Target, a type II toxin-antitoxin system PemK/MazF family toxin from Leuconostoc: MLSIKQGSIAFIDAEPHAGKEYGGHDTTTGNIRRPVIVISGNDFNRVSGSFVMVFPITSQDKSRNPLAFPVLTNVQEGGIKGYIMATQILGYDFEARHGEVVGELDPGTTRKLAKIAQAMFK

Starting antibody Fv: VH: EVQLVQSGAEVKKPGESLKISCKGSGYDFTKSFIGWVRQMPGKGLEWMGDIRPKYSETYYSEKFKVQVTISADKSISTAYLQWSSLKASDTAMYYCARKSLEHQNALTYWGQGTLVTVSS VL: DIVMTQTPLSLSVTPGQPASISCRSSQSLLSDFGDDGLHWYLQKPGQSPQLLIYEVENRFEGVPDRFSGSGSGTDFTLKISRVEAEDVGVYYCMQYHQSPHTFGQGTKVEIK

Folding the sequences together gives this model.
């Protein structure tokens, strides 16, 4: 049983992707893994099985982008530093993309990002 | 602390087989890729390929795909680099390194290297 | 294959002075999402390589703040603001944008 929840920080195989979709650099392999934040709700994640909705994370400085949110989690081994890009929401089969949960975002930021995700559909 | 310990130096003749090892400790071996890098005498670095031990998935540089076999035994946290028939041109230092997911798949921790010498 | 070209190939630097190493790729390393696929490594004499800078500008743990990286697309730079004796070695850029992943030919930094 995967312990995925809204606010989980995970790594996934970002390939294959198309065009400007979030992806790895090397489009032919799964050896480029990318971090994501699970934004889909706990009830959805539970009933869907392995499907989740996520925002991507980049390590590039995006401090000037109003839809980019800083993240620093698990400063020990396995931590993430970068920006959550609320500019793109993605649906992934977590198992098929070899998803691995590595941390959890704070509840306040999680709530804010969830509202942004809801607003994408207004 | 993360450590990668490689097997000792090898002196071989052309045509012989060889399997060198890289044992990881201080982290969950199944959560990271292991990359192999060649350095020929007096030369720079060459990426040979990666392995994801959890799923036994390998990714080769086309240059090395038919020359070597990359494998792992996750039960003993060990990756391998293997030749079925060595050539003199295989004389080099071979490094293994852990690819760190949180550092954008950079090679963060390197083994000490295994010197392979192939001569008649 | 993406060719990584480093300049200069050799630097002789007075201690305390700055150093700058250029790395140019034959193709853009910029992903469609806007990330550049480039790392910097140092190999000190007689040692294994070590990571300095990941993804253009991010210092790895324990790397002094005198090291900085910059650039985008095809042109990248590693700077050492004040070179120290322990900084001697060969510096490599590496792209992971396209298989095969490739290194630059190296820049040897020495103290004069």
């Amino acid at each position: 049983m995967l312990s995925i929840k809204q606010g989980s920080i995970a790594f996934i195989d970002a390939e294959p992707h198309a065009g400007k979709e979030y992806g790895g650099h090397d489009t032919t392999t799964g050896n480029i893994r990318r971090p994501v934040i699970v934004i889909s709700g706990n009830d959805f994640n539970r009933v869907s099985g392995s499907f989740v909705m996520v925002f991507p994370i980049t390590s590039q400085d995006k401090s000037r982008n109003p839809l980019a949110f800083p993240v620093l989690t698990n400063v020990q081994e396995g931590g993430i530093k970068g920006y959550i890009m609320a500019t793109q929401i993605l649906g992934y089969d977590f198992e098929a993309r070899h998803g691995e949960v590595v941390g959890e975002l704070d509840p306040g930021t999680t709530r804010k990002l969830a509202k942004i995700a809801q607003a994408m559909f207004k | 602390e993360v450590q990668l310990v490689q097997s000792g130096a090898e002196v071989k003749k052309p045509g012989e087989s060889l399997k060198i090892s890289c044992k990881g400790s201080g982290y969950d071996f199944t959560k990271s890729f292991i990359g192999w890098v060649r350095q020929m005498p007096g030369k720079g670095l060459e990426w040979m390929g990666d392995i994801r031990p959890k799923y036994s998935e390998t990714y080769y540089s086309e240059k090395f795909k038919v020359q070597v076999t990359i494998s792992a035994d996750k039960s003993i946290s060990t990756a391998y680099l293997q030749w079925s028939s060595l050539k003199a041109s295989d004389t080099a230092m071979y490094y293994c390194a852990r690819k760190s997911l949180e550092h954008q798949n950079a090679l963060t921790y390197w083994g000490q290297g295994t010197l392979v010498t192939v001569s008649s | 294959d993406i060719v990584m070209t480093q300049t200069p190939l050799s630097l002789s630097v007075t201690p305390g002075q700055p150093a700058s190493i250029s790395c140019r790729s034959s193709q853009s390393l910029l992903s469609d999402f806007g990330d550049d696929g480039l790392h910097w490594y140092l190999q000190k004499p007689g040692q294994s390589p070590q990571l300095l800078i990941y993804e253009v500008e991010n210092r790895f743990e324990g790397v002094p703040d005198r090291f900085s990286g910059s650039g985008s697309g095809t042109d990248f730079t590693l700077k050492i603001s004040r070179v120290e004796a322990e900084d001697v070695g060969v510096y490599y850029c590496m792209q992971y944008h396209q298989s095969p992943h490739t290194f630059g030919q190296g820049t040897k930094v020495e103290i004069k």

Heavy- and light-chain residues carry the prefixes H: and L:, while target residues carry none. Numbering is sequential along each chain and follows no antibody scheme. All structures and outcomes are computed assessments of the interface, and none has been tested by experiment.

The site consists of target loops and adjoining strands. The heavy chain covers Phe11, Gly30, Arg33 and His98 and forms salt bridges with Asp13, Glu77 and Glu100. In the light chain, CDR-L1 lies against Tyr22, Arg34, Pro56 and Met85, CDR-L2 meets Ser59, and CDR-L3 engages His25 and Asp26.

## Trial 1

Mutating H:arginine 98 to aspartate and H:asparagine 105 to serine, both in CDR-H3, gives a variant that ranks far worse than the start. H:Arg98 originally forms a salt bridge with Glu77, and H:Asn105 hydrogen-bonds to the Arg33 backbone. The variant cannot be placed reliably, but aspartate may repel Glu77, and serine may be too short to reach the backbone.

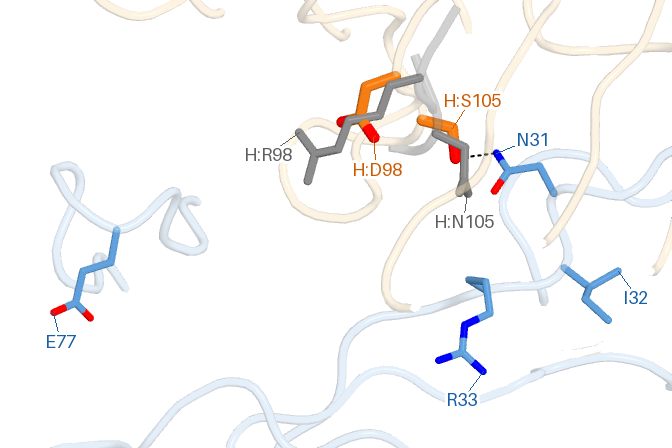
H:arginine 98 to aspartate and H:asparagine 105 to serine near Arg33 and Glu77, with old side chains gray, new ones orange and target residues blue. These views use one predicted model apiece and draw its polar contacts as dashes; the description keeps to bonds found in a majority of the models.

## Trial 2

With H:arginine 98 to tyrosine in CDR-H3 and L:glycine 34 to tryptophan in CDR-L1, the design scores far below the start. Tyrosine cannot supply the charge that pairs with Glu77. L:Gly34 only grazes Gln60 and Lys62, yet a bulky ring there could crowd the site or distort the loop. No dependable pose confirms either explanation.

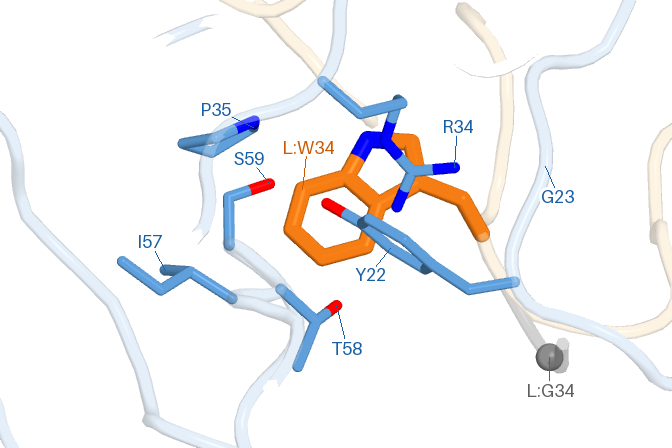
L:glycine 34 to tryptophan, overlaid on the earlier pose near Tyr22, Arg34 and Thr58.

## Trial 3

The combination of L:glycine 37 to leucine in CDR-L1 and L:asparagine 58 to aspartate in CDR-L2 is computed to be strongly unfavorable relative to the start. The original residues make only marginal contact, with His25 and Ser59 respectively, and the variant's placement is uncertain. The contacts do not explain so large a loss.

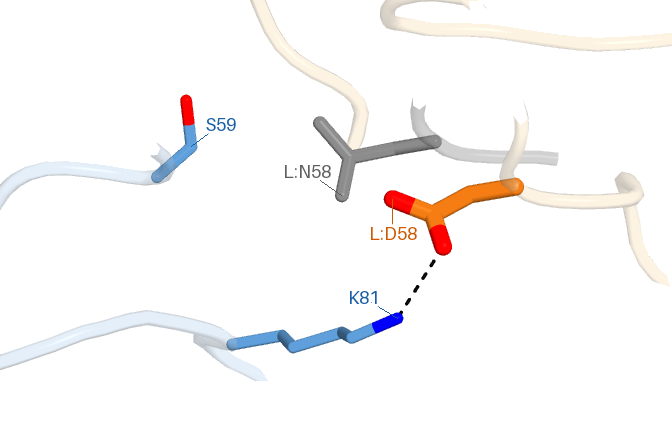
L:asparagine 58 to aspartate beside Ser59 and Lys81.

## Trial 4

H:lysine 31 to glycine in CDR-H1, together with L:aspartate 32 to glutamate in CDR-L1, ranks far worse than the start. H:Lys31 is barely within reach of Glu100, whereas L:Asp32 rests against Gly19. No reliable complex emerges. Glycine may loosen its loop, or the longer glutamate may fit poorly beside Gly19.

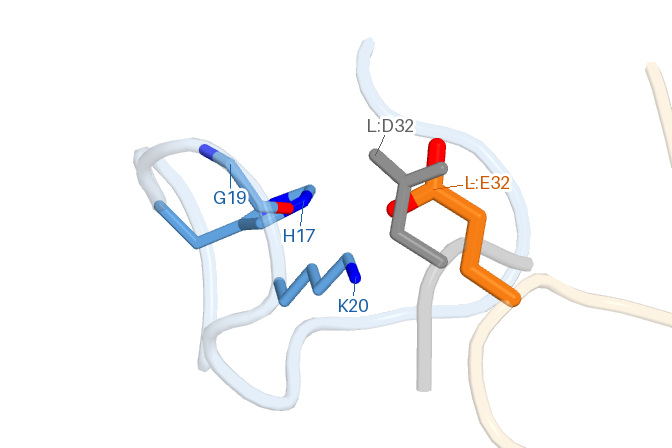
L:aspartate 32 to glutamate with His17, Gly19 and Lys20.

## Trial 5

A variant carrying H:tyrosine 27 to lysine in CDR-H1 and H:glutamate 57 to leucine in CDR-H2 scores far below the start. H:Tyr27 skims Glu77, and H:Glu57 sits near the similarly charged Asp13, so both mutations look reasonable on charge alone. The variant nevertheless lacks a well-defined pose, for reasons the original contacts do not reveal.

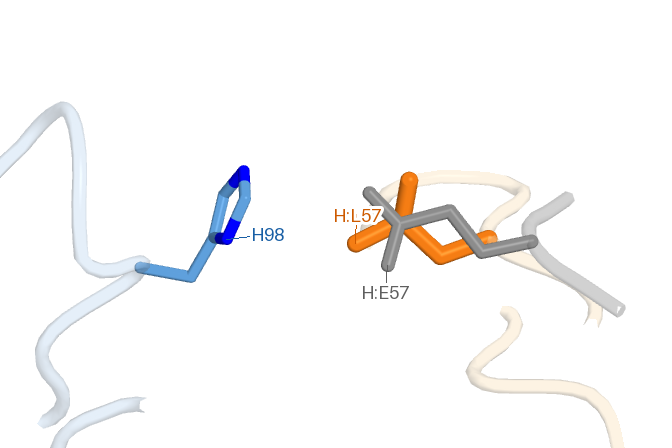
H:glutamate 57 to leucine next to His98.

## Trial 6

Changing H:phenylalanine 33 to isoleucine in CDR-H1 and L:aspartate 36 to glutamate in CDR-L1 is computed to be highly unfavorable compared with the start. The H:Phe33 ring lies against Gly30 and Arg33, while L:Asp36 only brushes His25 and Gln60. A branched side chain may replace that flat face poorly, although the new pose is uncertain and neither mutation is tested alone.

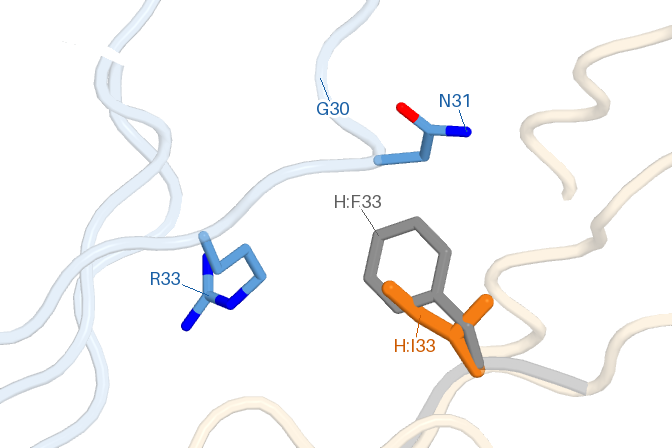
H:phenylalanine 33 to isoleucine, superimposed on the earlier pose with Gly30, Asn31 and Arg33.

## Trial 7

H:phenylalanine 33 to tyrosine in CDR-H1, together with H:leucine 101 to arginine in CDR-H3, ranks far better than the start. Tyrosine preserves the ring contacts with Gly30 and Arg33 and adds a hydrogen bond to the Gly30 backbone. H:Leu101 lies against Phe11 and Arg33. Arginine keeps the Phe11 contact and gains a salt bridge with Glu100, despite bringing positive charge near Arg33.

Both mutations thus add a polar interaction while retaining packing, which plausibly explains their joint benefit. Elsewhere, H:Gln104 replaces L:Glu55 as a hydrogen-bond partner of Ser59, and the L:Gly34 backbone bonds to Lys62. Both mutations are carried forward in the best design so far.

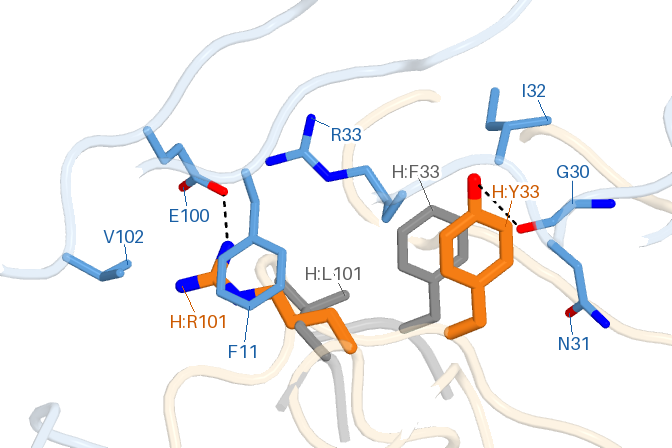
H:phenylalanine 33 to tyrosine and H:leucine 101 to arginine among Phe11, Gly30, Arg33 and Glu100.

## Trial 8

With H:glutamate 102 to asparagine in CDR-H3 and L:phenylalanine 33 to aspartate in CDR-L1, the variant scores far below the best design so far. H:Asn102 trades contact with Phe11 for a hydrogen bond to the Glu77 backbone. L:Asp33 still touches Tyr22 and forms a salt bridge with Arg34, but gives up Pro56, Met85 and Gln88. The new polar interactions apparently fail to offset the loss of largely nonpolar packing.

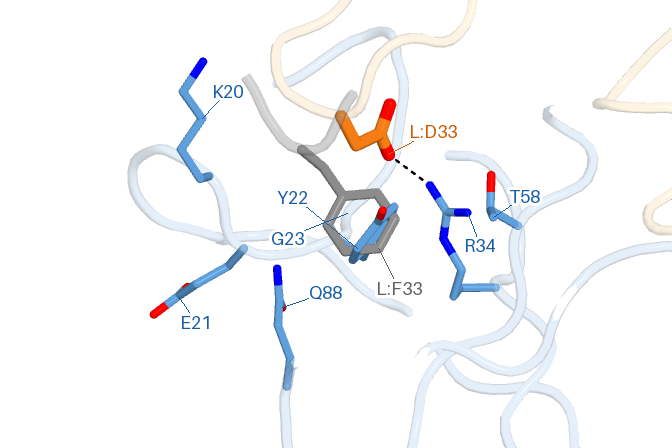
L:phenylalanine 33 to aspartate near Tyr22, Arg34 and Gln88.

## Trial 9

The adjacent CDR-L1 mutations L:aspartate 32 to serine and L:phenylalanine 33 to aspartate together rank far worse than the best design so far. Serine exchanges contact with Lys20 for a hydrogen bond to the Glu21 backbone. L:Asp33 pairs with Arg34 and bonds to Thr58, but again loses Pro56 and Met85. Burying a carboxylate means stripping away its water, a cost these bonds may not repay.

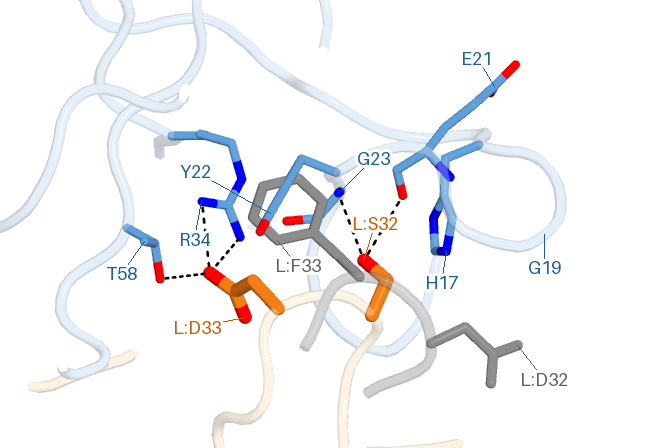
L:aspartate 32 to serine and L:phenylalanine 33 to aspartate with Glu21, Tyr22, Arg34 and Thr58.

## Trial 10

In CDR-L3, L:tyrosine 96 to arginine with L:histidine 97 to leucine is computed to be strongly unfavorable against the best design so far. L:Tyr96 rests on His25, and L:His97 shares a backbone-to-backbone hydrogen bond with Asp26. The variant has no trustworthy pose. Leucine could in principle keep the backbone bond, so lost ring packing or an altered loop shape may be responsible.

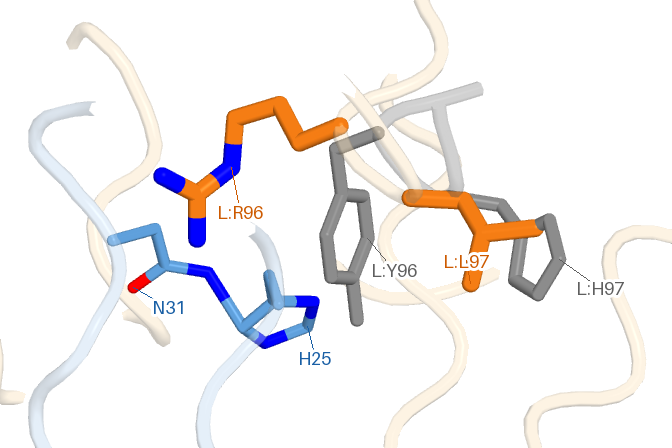
L:tyrosine 96 to arginine and L:histidine 97 to leucine beside His25 and Asn31.

## Trial 11

Pairing H:aspartate 28 to asparagine in CDR-H1 with L:phenylalanine 33 to aspartate in CDR-L1 scores far below the best design so far. H:Asp28 has no persistent target contact, whereas L:Phe33 nestles among Tyr22, Pro56, Met85 and Gln88. The new pose is unresolved, but the recurring loss with different partner mutations suggests that aspartate suits this patch poorly.

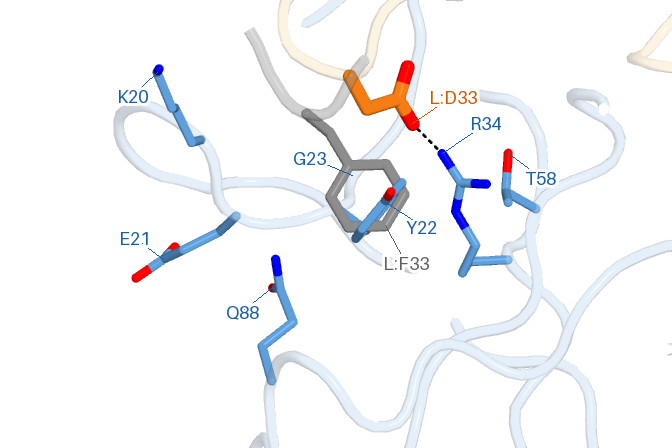
L:phenylalanine 33 to aspartate alongside Tyr22, Arg34 and Thr58.

## Trial 12

A variant with H:glutamate 102 to asparagine in CDR-H3 and L:tyrosine 96 to arginine in CDR-L3 ranks far worse than the best design so far. The replaced side chains lie against Phe11 and His25 respectively, and disturbing that packing may explain why no reliable complex is predicted. Both mutations appear in earlier unfavorable pairs, but their separate effects remain unknown.

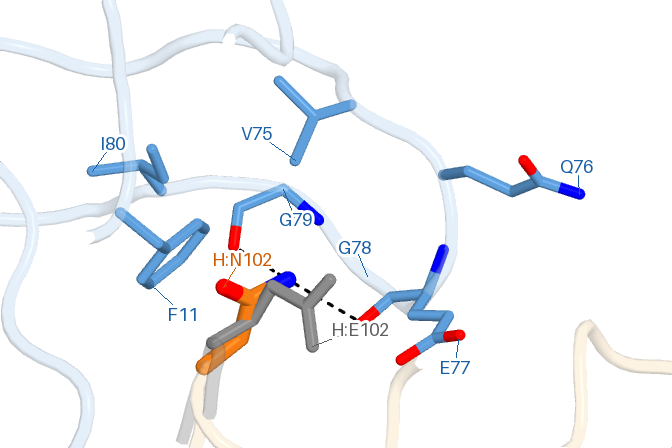
H:glutamate 102 to asparagine near Phe11, Glu77 and Gly78.

## Trial 13

With H:lysine 31 to arginine in CDR-H1 and L:phenylalanine 33 to isoleucine in CDR-L1, the variant scores above the best design so far. H:Arg31, like the lysine, scarcely reaches Glu100. L:Ile33 retains Tyr22, Pro56 and Met85 and exchanges Gln88 for packing against Arg34, suggesting that this patch prefers a hydrophobic side chain but does not require a ring.

Elsewhere, L:Glu55 regains its bond to Ser59, H:Gln104 shifts its packing from Ser59 to Ile32, and H:Asn105 bonds to the backbone of Asn31 instead of Arg33. The gain cannot be assigned to either mutation alone, and both are carried forward.

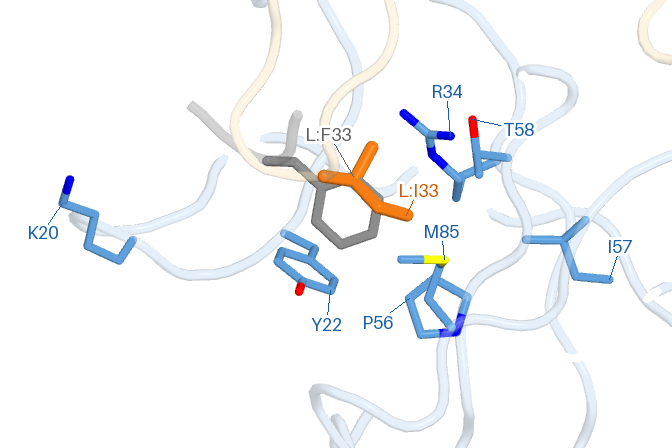
L:phenylalanine 33 to isoleucine among Tyr22, Arg34, Pro56 and Met85.

## Trial 14

Mutating L:glutamate 55 to serine in CDR-L2 and L:tyrosine 96 to threonine in CDR-L3 is computed to be highly unfavorable relative to the best design so far. L:Glu55 hydrogen-bonds to the backbone and side chain of Ser59 and touches Gln60, while L:Tyr96 spans His25 and Ile32. The smaller replacements probably fall short of these partners, though the variant cannot be positioned with confidence.

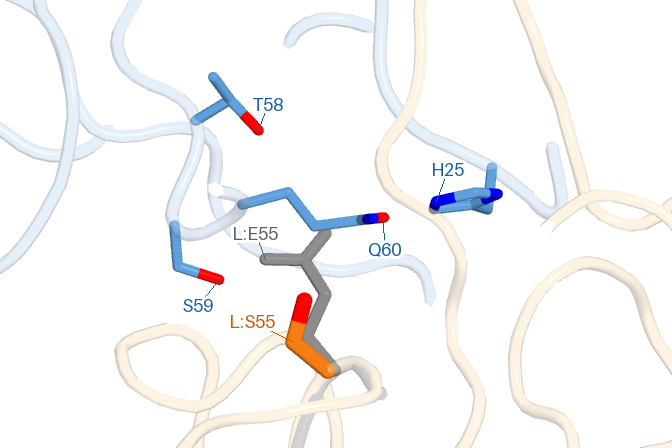
L:glutamate 55 to serine, overlaid on the earlier pose near Ser59 and Gln60.

## Trial 15

In CDR-H3, H:arginine 101 to leucine with H:glutamate 102 to leucine ranks far worse than the best design so far. H:Leu101 keeps contact with Phe11 and Arg33 but loses the Glu100 salt bridge. H:Leu102 extends its packing beyond Phe11 and Gly78 to Gly79, Ile80 and Val102, and adds a backbone hydrogen bond with Gly79.

The pose shifts, however, and the bonds from H:Tyr55 to His98 and from H:Asn105 to Asn31 disappear. The lost salt bridge and wider rearrangement seem to outweigh the richer local packing.

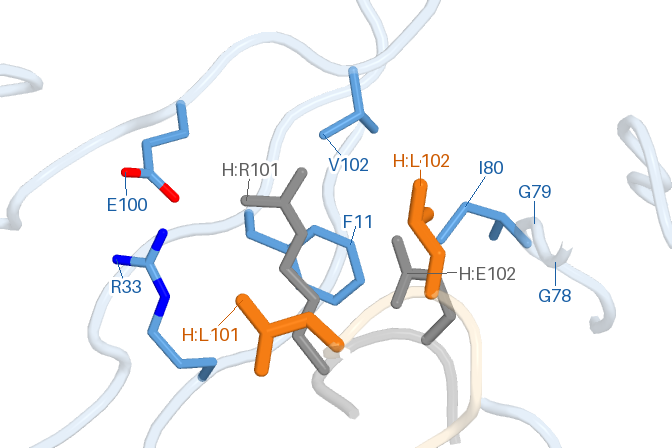
H:arginine 101 to leucine and H:glutamate 102 to leucine with Phe11, Arg33, Gly79 and Glu100.

## Trial 16

L:glutamate 57 to aspartate in CDR-L2, combined with L:histidine 101 to phenylalanine in CDR-L3, scores far below the best design so far. The shorter aspartate loses the hydrogen bond to the Asp61 backbone and has no lasting contact. Phenylalanine touches Asn31 but cannot reproduce histidine's hydrogen bond to Asp26. Although both mutations look modest, the loss of reach and of a polar ring plausibly accounts for the decline.

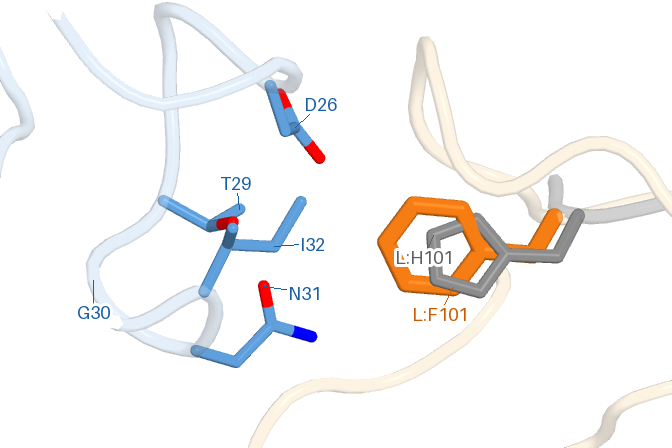
L:histidine 101 to phenylalanine beside Asp26 and Asn31.

## Trial 17

With L:glutamate 55 to lysine in CDR-L2 and L:tyrosine 96 to valine in CDR-L3, the variant ranks far worse than the best design so far. Lysine cannot accept hydrogen bonds from Ser59 as glutamate can, and valine offers less surface than tyrosine to His25 and Ile32. Either could contribute, but no dependable pose shows the new contacts.

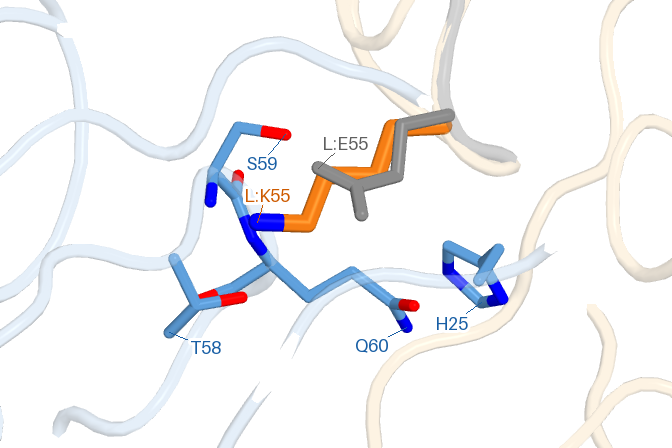
L:glutamate 55 to lysine, superimposed on the earlier pose with Thr58, Ser59 and Gln60.

## Final design and target preferences

The overall best is the design from trial 13, which ranks far better than the start and has a confidently predicted interface. It carries H:lysine 31 to arginine, H:phenylalanine 33 to tyrosine, H:leucine 101 to arginine and L:phenylalanine 33 to isoleucine.

Final sequence: VH: EVQLVQSGAEVKKPGESLKISCKGSGYDFTRSYIGWVRQMPGKGLEWMGDIRPKYSETYYSEKFKVQVTISADKSISTAYLQWSSLKASDTAMYYCARKSREHQNALTYWGQGTLVTVSS VL: DIVMTQTPLSLSVTPGQPASISCRSSQSLLSDIGDDGLHWYLQKPGQSPQLLIYEVENRFEGVPDRFSGSGSGTDFTLKISRVEAEDVGVYYCMQYHQSPHTFGQGTKVEIK

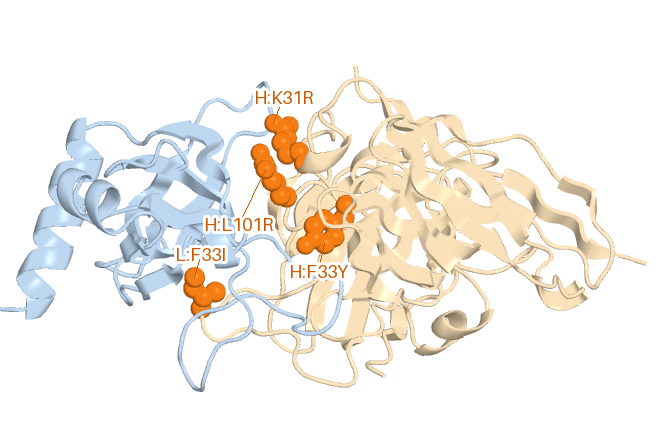
The final complex, with the target pale blue, the binder pale orange and side chains that differ from the start as orange spheres.

Because every trial pairs two mutations, preferences at single positions are inferred. In the heavy chain, the predictions favor an aromatic residue against Gly30, as in H:Tyr33, and a long, positive side chain that covers Phe11 and reaches Glu100, as in H:Arg101. H:Arg52 pairs with Asp13 and H:Tyr55 meets His98, although neither is varied.

In the light chain, they favor a hydrophobic residue such as L:Ile33 against Tyr22, Pro56 and Met85, and the ring of L:Tyr96 against His25 and Ile32. Polar partners of suitable length surround this packing: L:Glu55 for Ser59, L:Glu57 for the Asp61 backbone, L:His101 for Asp26, and the unvaried L:Asp35 for Arg34.

The predictions disfavor aspartate in place of L:Ile33, small or charged replacements for L:Tyr96, bulky residues at L:Gly34 or L:Gly37, and replacement of H:Arg98, H:Glu102 or L:Glu55. Overall, they favor adding interactions while preserving the existing packing and pose.